Researcher: A tyrosine stands out at this site, beside a stretch of leucines and phenylalanines edged with lysines. It belongs to the target, tryptophan--tRNA ligase from Gracilibacteria bacterium: MDDEKILLKKVKQIPTDTKTVEEPKDPDTCNVYNMCKLFLNEEENQSLRSRYQAGGLSYKEAKDYLYEKLLAFLKPIQEKYASIKDQEIVDLLKKNSEKVNAISEKKIAEVYKKVGFSL

The starting design is a 63-residue minibinder: QRSFKREFKEIFKKKAKKKGSQKPQWVDLFLDIIFELMPEDALEALRQDPPFQKLFEKILDAL

Predicted starting complex, target first:
């Protein structure tokens, strides 16, 4: 399952109370709001609080907002550390090739394609 | 992994306890989401990642 789908599933599963779309909601007791707040500046925070308190904001909309903030935060980090991981795999494969004289060069090239390296 | 995630859950639990309160539900739920999406072998590098450190500082401040 790709990471965006996993993230969306996890965000949808965050527990909320049972207030309806129309009902005013308490941001301070909402799991979704408290998570969003970690990624918001003061202007964005006050805007979201106002929407919670006014009513008319569904928990689905709040979760979609959190999903966007989480994705924007996580994606650069995952890409940064994915590159390090791929390089470690390349280094391991090179080391093993030097030790195993008979390994087919075709097999090594196929692994490089799978990990997305261009050497 | 689970032990790395458990370490952070304990850190936040102890911090809340020192303030005379209980760790809010959203904290563990959030950590579950974050650590599900991080590769296991990248977890030690995350300790030194400045955006990640800033995020955990914000969680500590919210306790």

Modeller: Every structure and outcome here is computed, so each is a plausible guess rather than a measurement. Each variant is built on and compared with the reference, the best design so far.

Researcher: Binder Phe30 touches target Met35, Leu38, Phe39 and Leu70, while binder Leu37 meets target Asp3, Ile6, Leu7, Leu74 and Gln78. What do you anticipate from p.Phe30Pro/p.Leu37Met?

Modeller: A predicted decline. These positions lose target Phe39, Leu70, Leu74 and Gln78. Proline, lacking a backbone amide hydrogen, probably disturbs the binder's second helix.

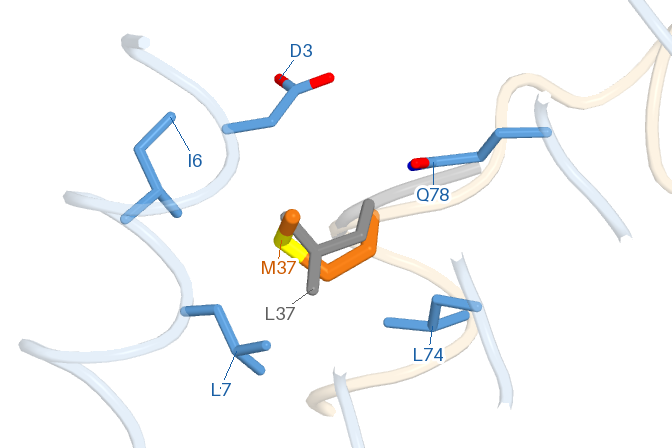
Substitution p.Leu37Met, old side chain gray and new orange, with target Ile6, Leu7 and Leu74 in blue. These views use one predicted model apiece and draw its polar contacts as dashes; the text follows the consensus of the predictions, so the two can differ.

Researcher: Binder Leu29 touches target Pro15, binder Asp49 bonds with target Lys80 and Tyr81, and binder Ile59 meets target Leu38. How does binding shift with p.Leu29Ile/p.Asp49Trp/p.Ile59Leu?

Modeller: It shifts downward in the prediction. Tryptophan lies against target Pro76, Ile77 and Lys80, which may not repay the lost salt bridge and hydrogen bond.

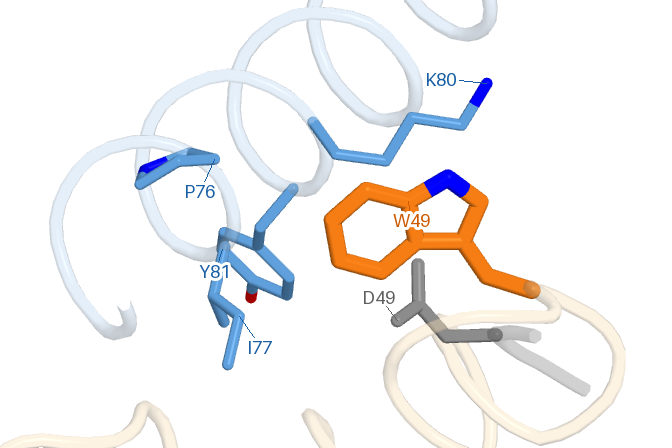
Substitution p.Asp49Trp with target Pro76, Ile77, Lys80 and Tyr81.

Researcher: Binder Ala45 rests on target Tyr81. Does p.Leu29Ala/p.Phe30Tyr/p.Ala45Gly gain or lose affinity?

Modeller: It loses much of its predicted affinity. The new tyrosine hydrogen-bonds to the backbone of target Met35, but glycine lets go of Tyr81. A hydroxyl in greasy surroundings and a more flexible helix could both hurt.

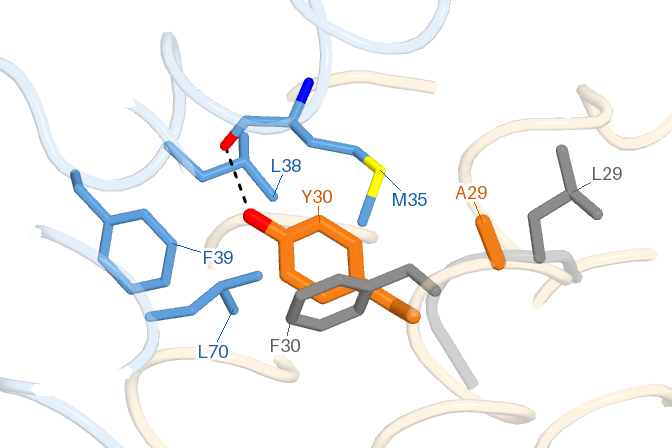
Substitutions p.Phe30Tyr/p.Leu29Ala with target Met35, Leu38, Phe39 and Leu70.

Researcher: Binder Pro51 only grazes target Phe73. Does p.Leu29Gln/p.Asp49Trp/p.Pro51Val bind more tightly than the reference?

Modeller: No, modelled binding is essentially unchanged, and the reference stays. Valine reaches target Phe73 and Ile77, and tryptophan reaches target Ile84, perhaps offsetting the lost polar bonds.

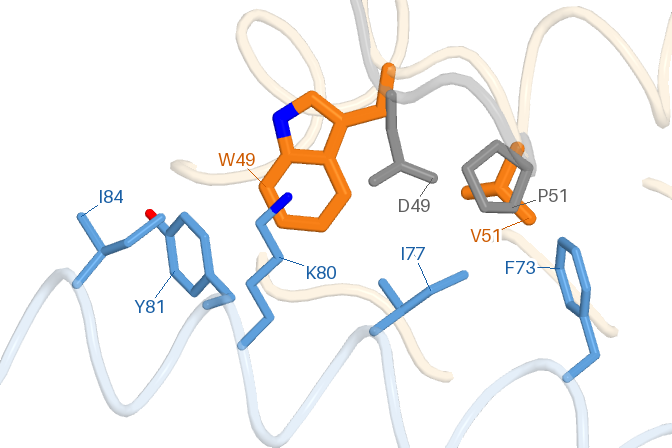
Substitutions p.Asp49Trp/p.Pro51Val with target Phe73, Ile77, Lys80 and Ile84.

Researcher: Binder Trp26 spans target Asn31, Asn34, Met35 and Leu38. Binder Glu36 touches target Lys10, and binder Lys58 hydrogen-bonds to target Leu38's backbone. What does p.Trp26Ser/p.Glu36Ser/p.Lys58Leu do to the interaction?

Modeller: It greatly loosens the predicted interaction, and the binder repositions. Binder Ser26 retains only a hydrogen bond to target Asn31, and binder Leu58 makes no lasting contact. Losing the broad ring and the backbone bond probably weakens this end of the interface.

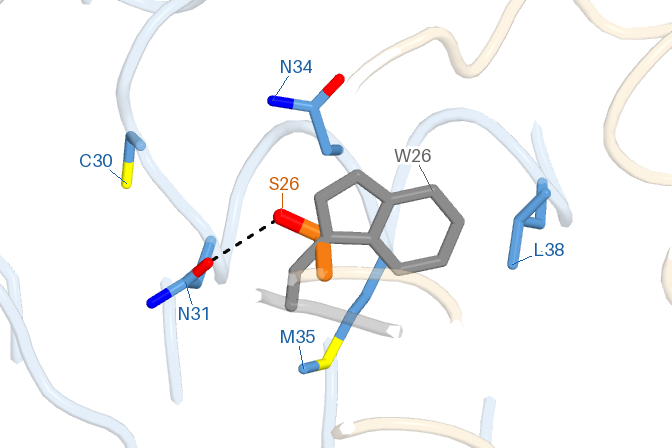
Substitution p.Trp26Ser with target Asn31, Asn34, Met35 and Leu38.

Researcher: Binder Leu55 nestles against target Leu38, Phe39 and Phe73. What would you expect from p.Leu29Glu/p.Leu37Met/p.Leu55Tyr?

Modeller: A large computed decline. Tyrosine keeps those neighbours, but the binder moves, and its Glu29 hydrogen-bonds to target Asn31 in place of its Gln25 and Trp26. The ring may be too bulky for leucine's space.

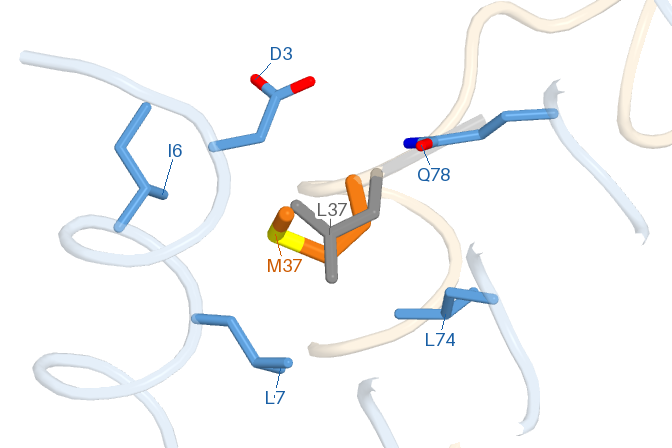
Substitution p.Leu37Met with target Asp3, Ile6, Leu7 and Leu74.

Researcher: Binder Ile33 lies against target Lys10 and Ile14. Which way, if any, does binding move with p.Leu29Trp/p.Ile33Met/p.Leu37Met?

Modeller: Downward, as modelled. Tryptophan adds target Gln13, Ile14 and Met35, yet the binder settles differently and loses its hydrogen bonds to target Asn31. The added bulk may displace the helix.

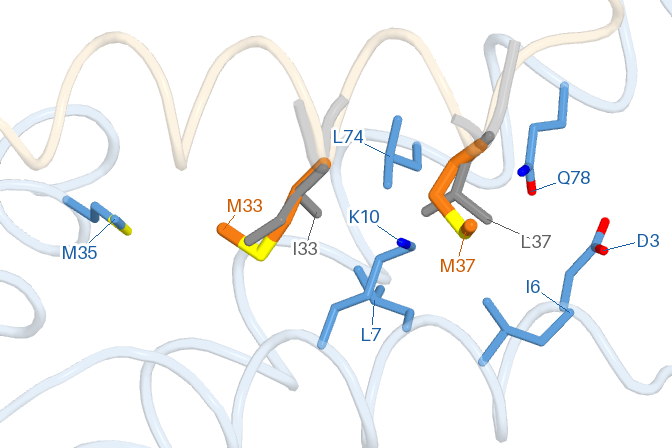
Substitutions p.Leu37Met/p.Ile33Met with target Leu7, Lys10, Met35 and Leu74.

Researcher: Binder Gln25 hydrogen-bonds to target Asn31, and binder Phe52 brushes target Phe73. Is affinity gained or lost with p.Gln25Asn/p.Leu29Val/p.Phe52Arg?

Modeller: Predicted affinity falls sharply. Asparagine hardly reaches Asn31, arginine lies on target Phe73 and Ile77, and the displaced binder's Lys58 leaves target Leu38. Placing a charge against that nonpolar surface is plausibly costly.

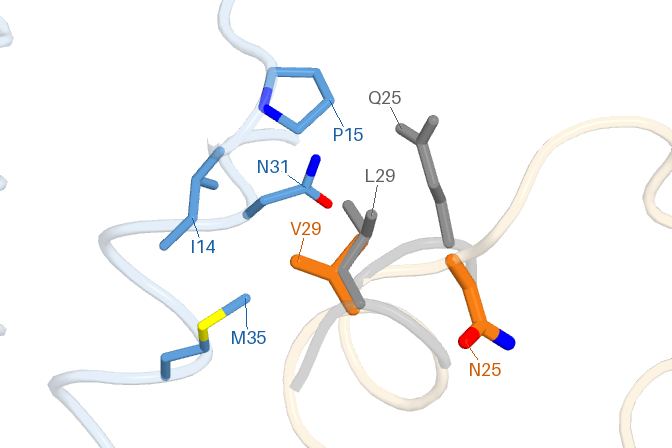
Substitutions p.Leu29Val/p.Gln25Asn with target Pro15, Asn31 and Met35.

Researcher: Returning to the binder positions beside target Asn31 and Phe73, does p.Gln25Ile/p.Pro51Gln/p.Leu55Phe bind more tightly?

Modeller: No, predicted binding is far weaker. The hydrogen bonds to Asn31 disappear, and glutamine merely skims target Lys80. Phenylalanine finds no new partners, again suggesting crowding at binder position 55.

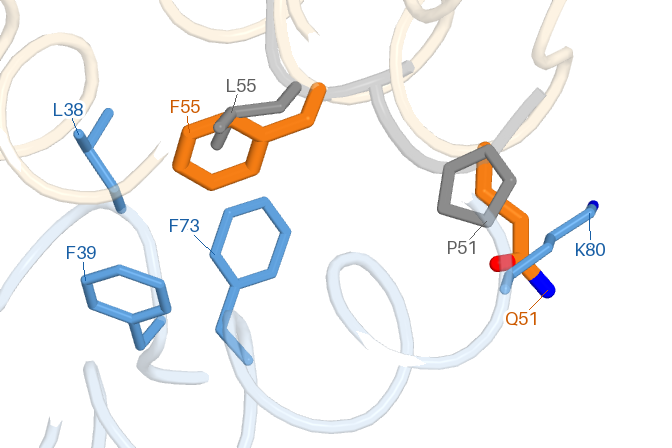
Substitutions p.Leu55Phe/p.Pro51Gln with target Leu38, Phe39, Phe73 and Lys80.

Researcher: Binder Ala42 touches target Tyr81, while binder Leu29 and Phe30 cover target Pro15 and the Met35 patch. What does p.Leu29Met/p.Phe30Leu/p.Ala42Tyr do?

Modeller: It tightens the modelled interaction and becomes the reference. Methionine spans target Pro15 and Met35, while leucine keeps only Met35. Binder Tyr42 covers target Ile77 and Tyr81, and binder Asp41 now hydrogen-bonds to Tyr81. Fuller coverage of that ring may explain the gain, though no substitution is isolated.

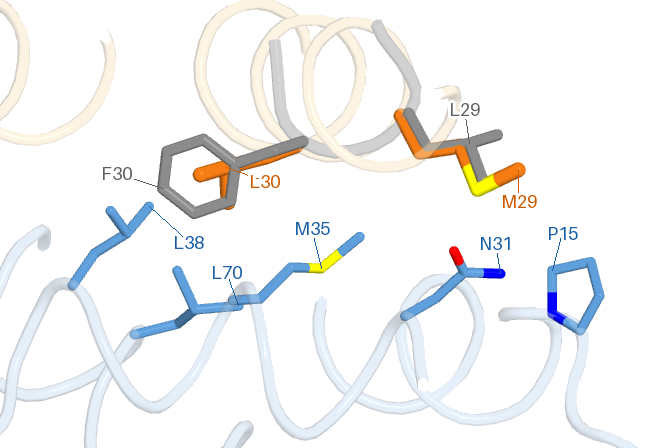
Substitutions p.Phe30Leu/p.Leu29Met with target Pro15, Met35, Leu38 and Leu70.

Researcher: Binder Glu7 has no stable target contact, and binder Leu55 still meets target Leu38, Phe39 and Phe73. What do you anticipate from p.Glu7Asp/p.Leu55Phe?

Modeller: A steep predicted decline. Phenylalanine keeps the same partners, but binder Asp41 loses its bond to target Tyr81. A poorly fitting ring seems likely, although aspartate could also destabilize the binder's first helix.

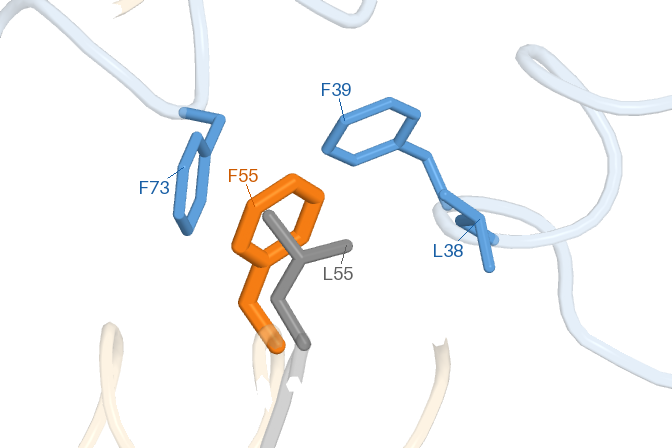
Substitution p.Leu55Phe with target Leu38, Phe39 and Phe73.

Researcher: Binder Gln48 makes no lasting contact, whereas binder Lys58 bonds to target Leu38's backbone. How does binding shift with p.Gln48Glu/p.Lys58Tyr?

Modeller: Far downward, by prediction. Tyrosine still touches Leu38 but loses the hydrogen bond, suggesting that this spot prefers a flexible, positively charged donor.

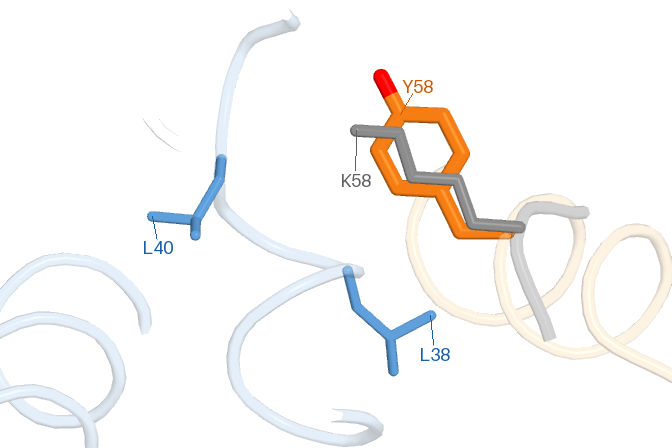
Substitution p.Lys58Tyr with target Leu38 and Leu40.

Researcher: Binder Asp41 and Tyr42 both engage target Tyr81, while binder Gln53 has no regular partner. Does p.Asp41Trp/p.Tyr42Phe/p.Gln53Ala gain or lose affinity?

Modeller: It is expected to lose a great deal. Tryptophan spreads over target Gln78, Tyr81, Ala82 and Lys85, but the binder shifts and its Phe42 disengages. The new packing apparently cannot replace the earlier arrangement around Tyr81.

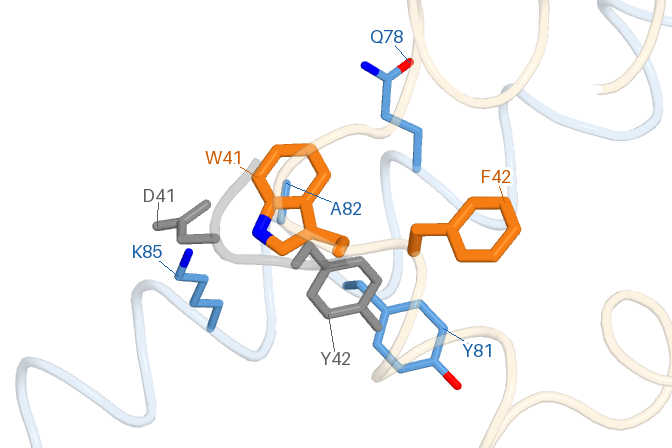
Substitutions p.Asp41Trp/p.Tyr42Phe with target Gln78, Tyr81, Ala82 and Lys85.

Researcher: Binder Leu37 sits among target Asp3, Ile6, Leu7 and Leu74, and binder Leu60 lacks a steady contact. Does p.Leu37Met/p.Leu60Phe bind more tightly?

Modeller: Yes, it is predicted to, and both substitutions carry forward. Methionine keeps those neighbours and the backbone bond to target Gln78, and adds target Lys10. Its reach may help, but it also appears in weaker variants, and the contacts don't reveal what binder Phe60 contributes.

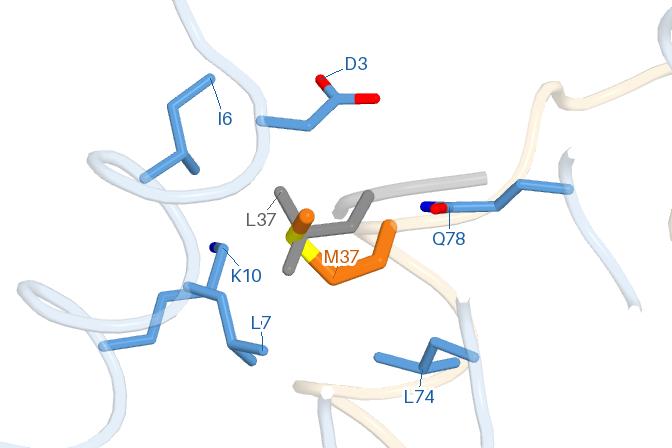
Substitution p.Leu37Met with target Leu7, Lys10, Leu74 and Gln78.

Researcher: Near that methionine, binder Pro39 leans on target Tyr81. Say what p.Met37Pro/p.Pro39Ile does to the interaction.

Modeller: It loosens the computed interaction severely, and the binder moves. The new proline loses target Lys10, Leu74 and Gln78, while isoleucine trades target Tyr81 for Leu74 and Ile77. Relocating proline probably distorts the helix end and the following loop.

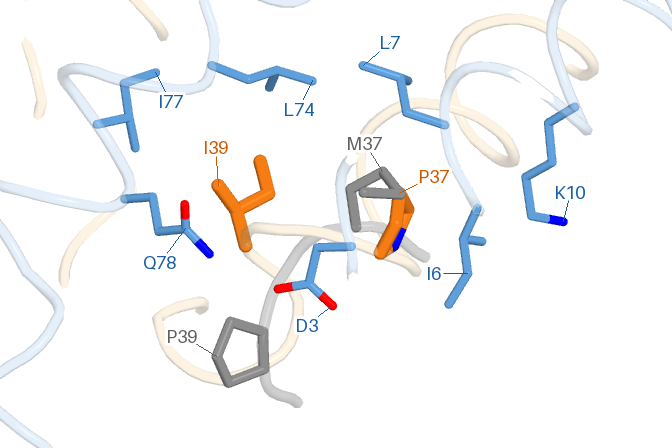
Substitutions p.Met37Pro/p.Pro39Ile with target Leu7, Lys10, Leu74 and Ile77.

Researcher: Binder Met38 touches target Leu74, Ile77 and Gln78, binder Pro51 skims target Phe73 and Ile77, and binder Lys58 holds target Leu38. What would you expect from p.Met38Ile/p.Pro51Leu/p.Lys58Arg?

Modeller: A predicted improvement, making this the reference. Isoleucine keeps target Leu74 and Ile77, leucine settles onto target Phe73, Pro76 and Ile77, and arginine hydrogen-bonds to the backbone of target Lys37, Leu38 and Leu40. Fuller nonpolar packing and arginine's grip on a helix end may both contribute.

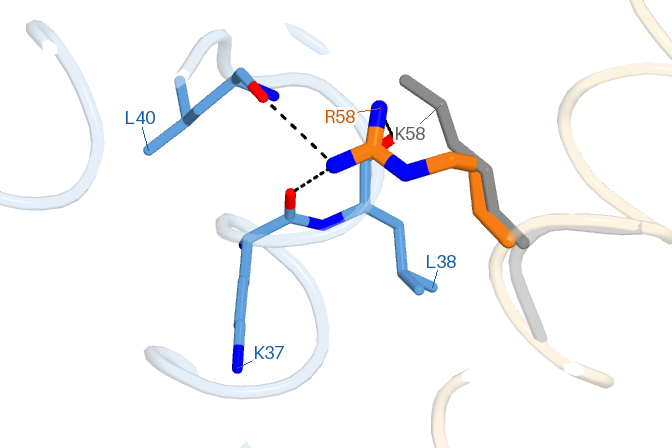
Substitution p.Lys58Arg with target Lys37, Leu38 and Leu40.

Researcher: Which design is best overall?

Modeller: The one carrying p.Leu29Met/p.Phe30Leu/p.Leu37Met/p.Met38Ile/p.Ala42Tyr/p.Pro51Leu/p.Lys58Arg/p.Leu60Phe. Its interface is confidently modelled, and it is predicted to bind far better than the starting design: QRSFKREFKEIFKKKAKKKGSQKPQWVDMLLDIIFEMIPEDYLEALRQDPLFQKLFERIFDAL

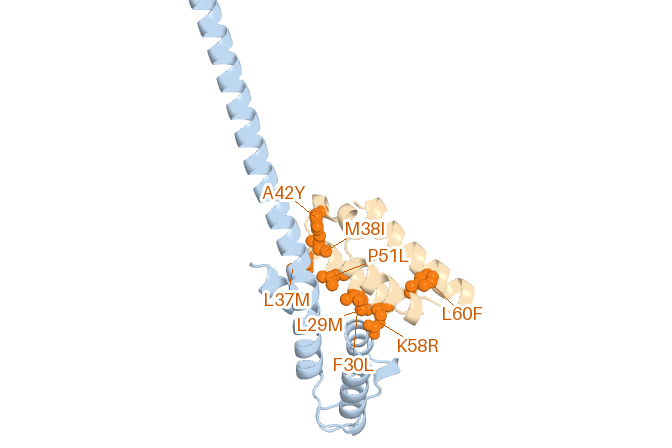
The final complex, target pale blue and binder pale orange, with side chains that differ from the start as orange spheres.

Researcher: What does this target want from a binder?

Modeller: The predictions favor a nonpolar core with polar bonds at its edges, though grouped substitutions leave individual credit uncertain. Around target Met35 and Leu38, they favor the binder's broad Trp26 with nonaromatic Met29, Leu30 and Leu55. Binder Met37 bridges target Leu7 and Leu74, and binder Ile38 and Leu51 cover target Ile77.

At one edge, target Tyr81 suits a hydrogen-bonding aspartate at binder position 41 and a tyrosine at 42. At the other, the target backbone suits a long, positive donor such as arginine at binder position 58.

In the binder, the predictions argue against rings at 55, proline at 30 or 37, a small residue at 26, a positive charge at 52, and losing the backbone bond from 58. Added contacts often accompany weaker predicted binding, especially when the binder shifts to make them.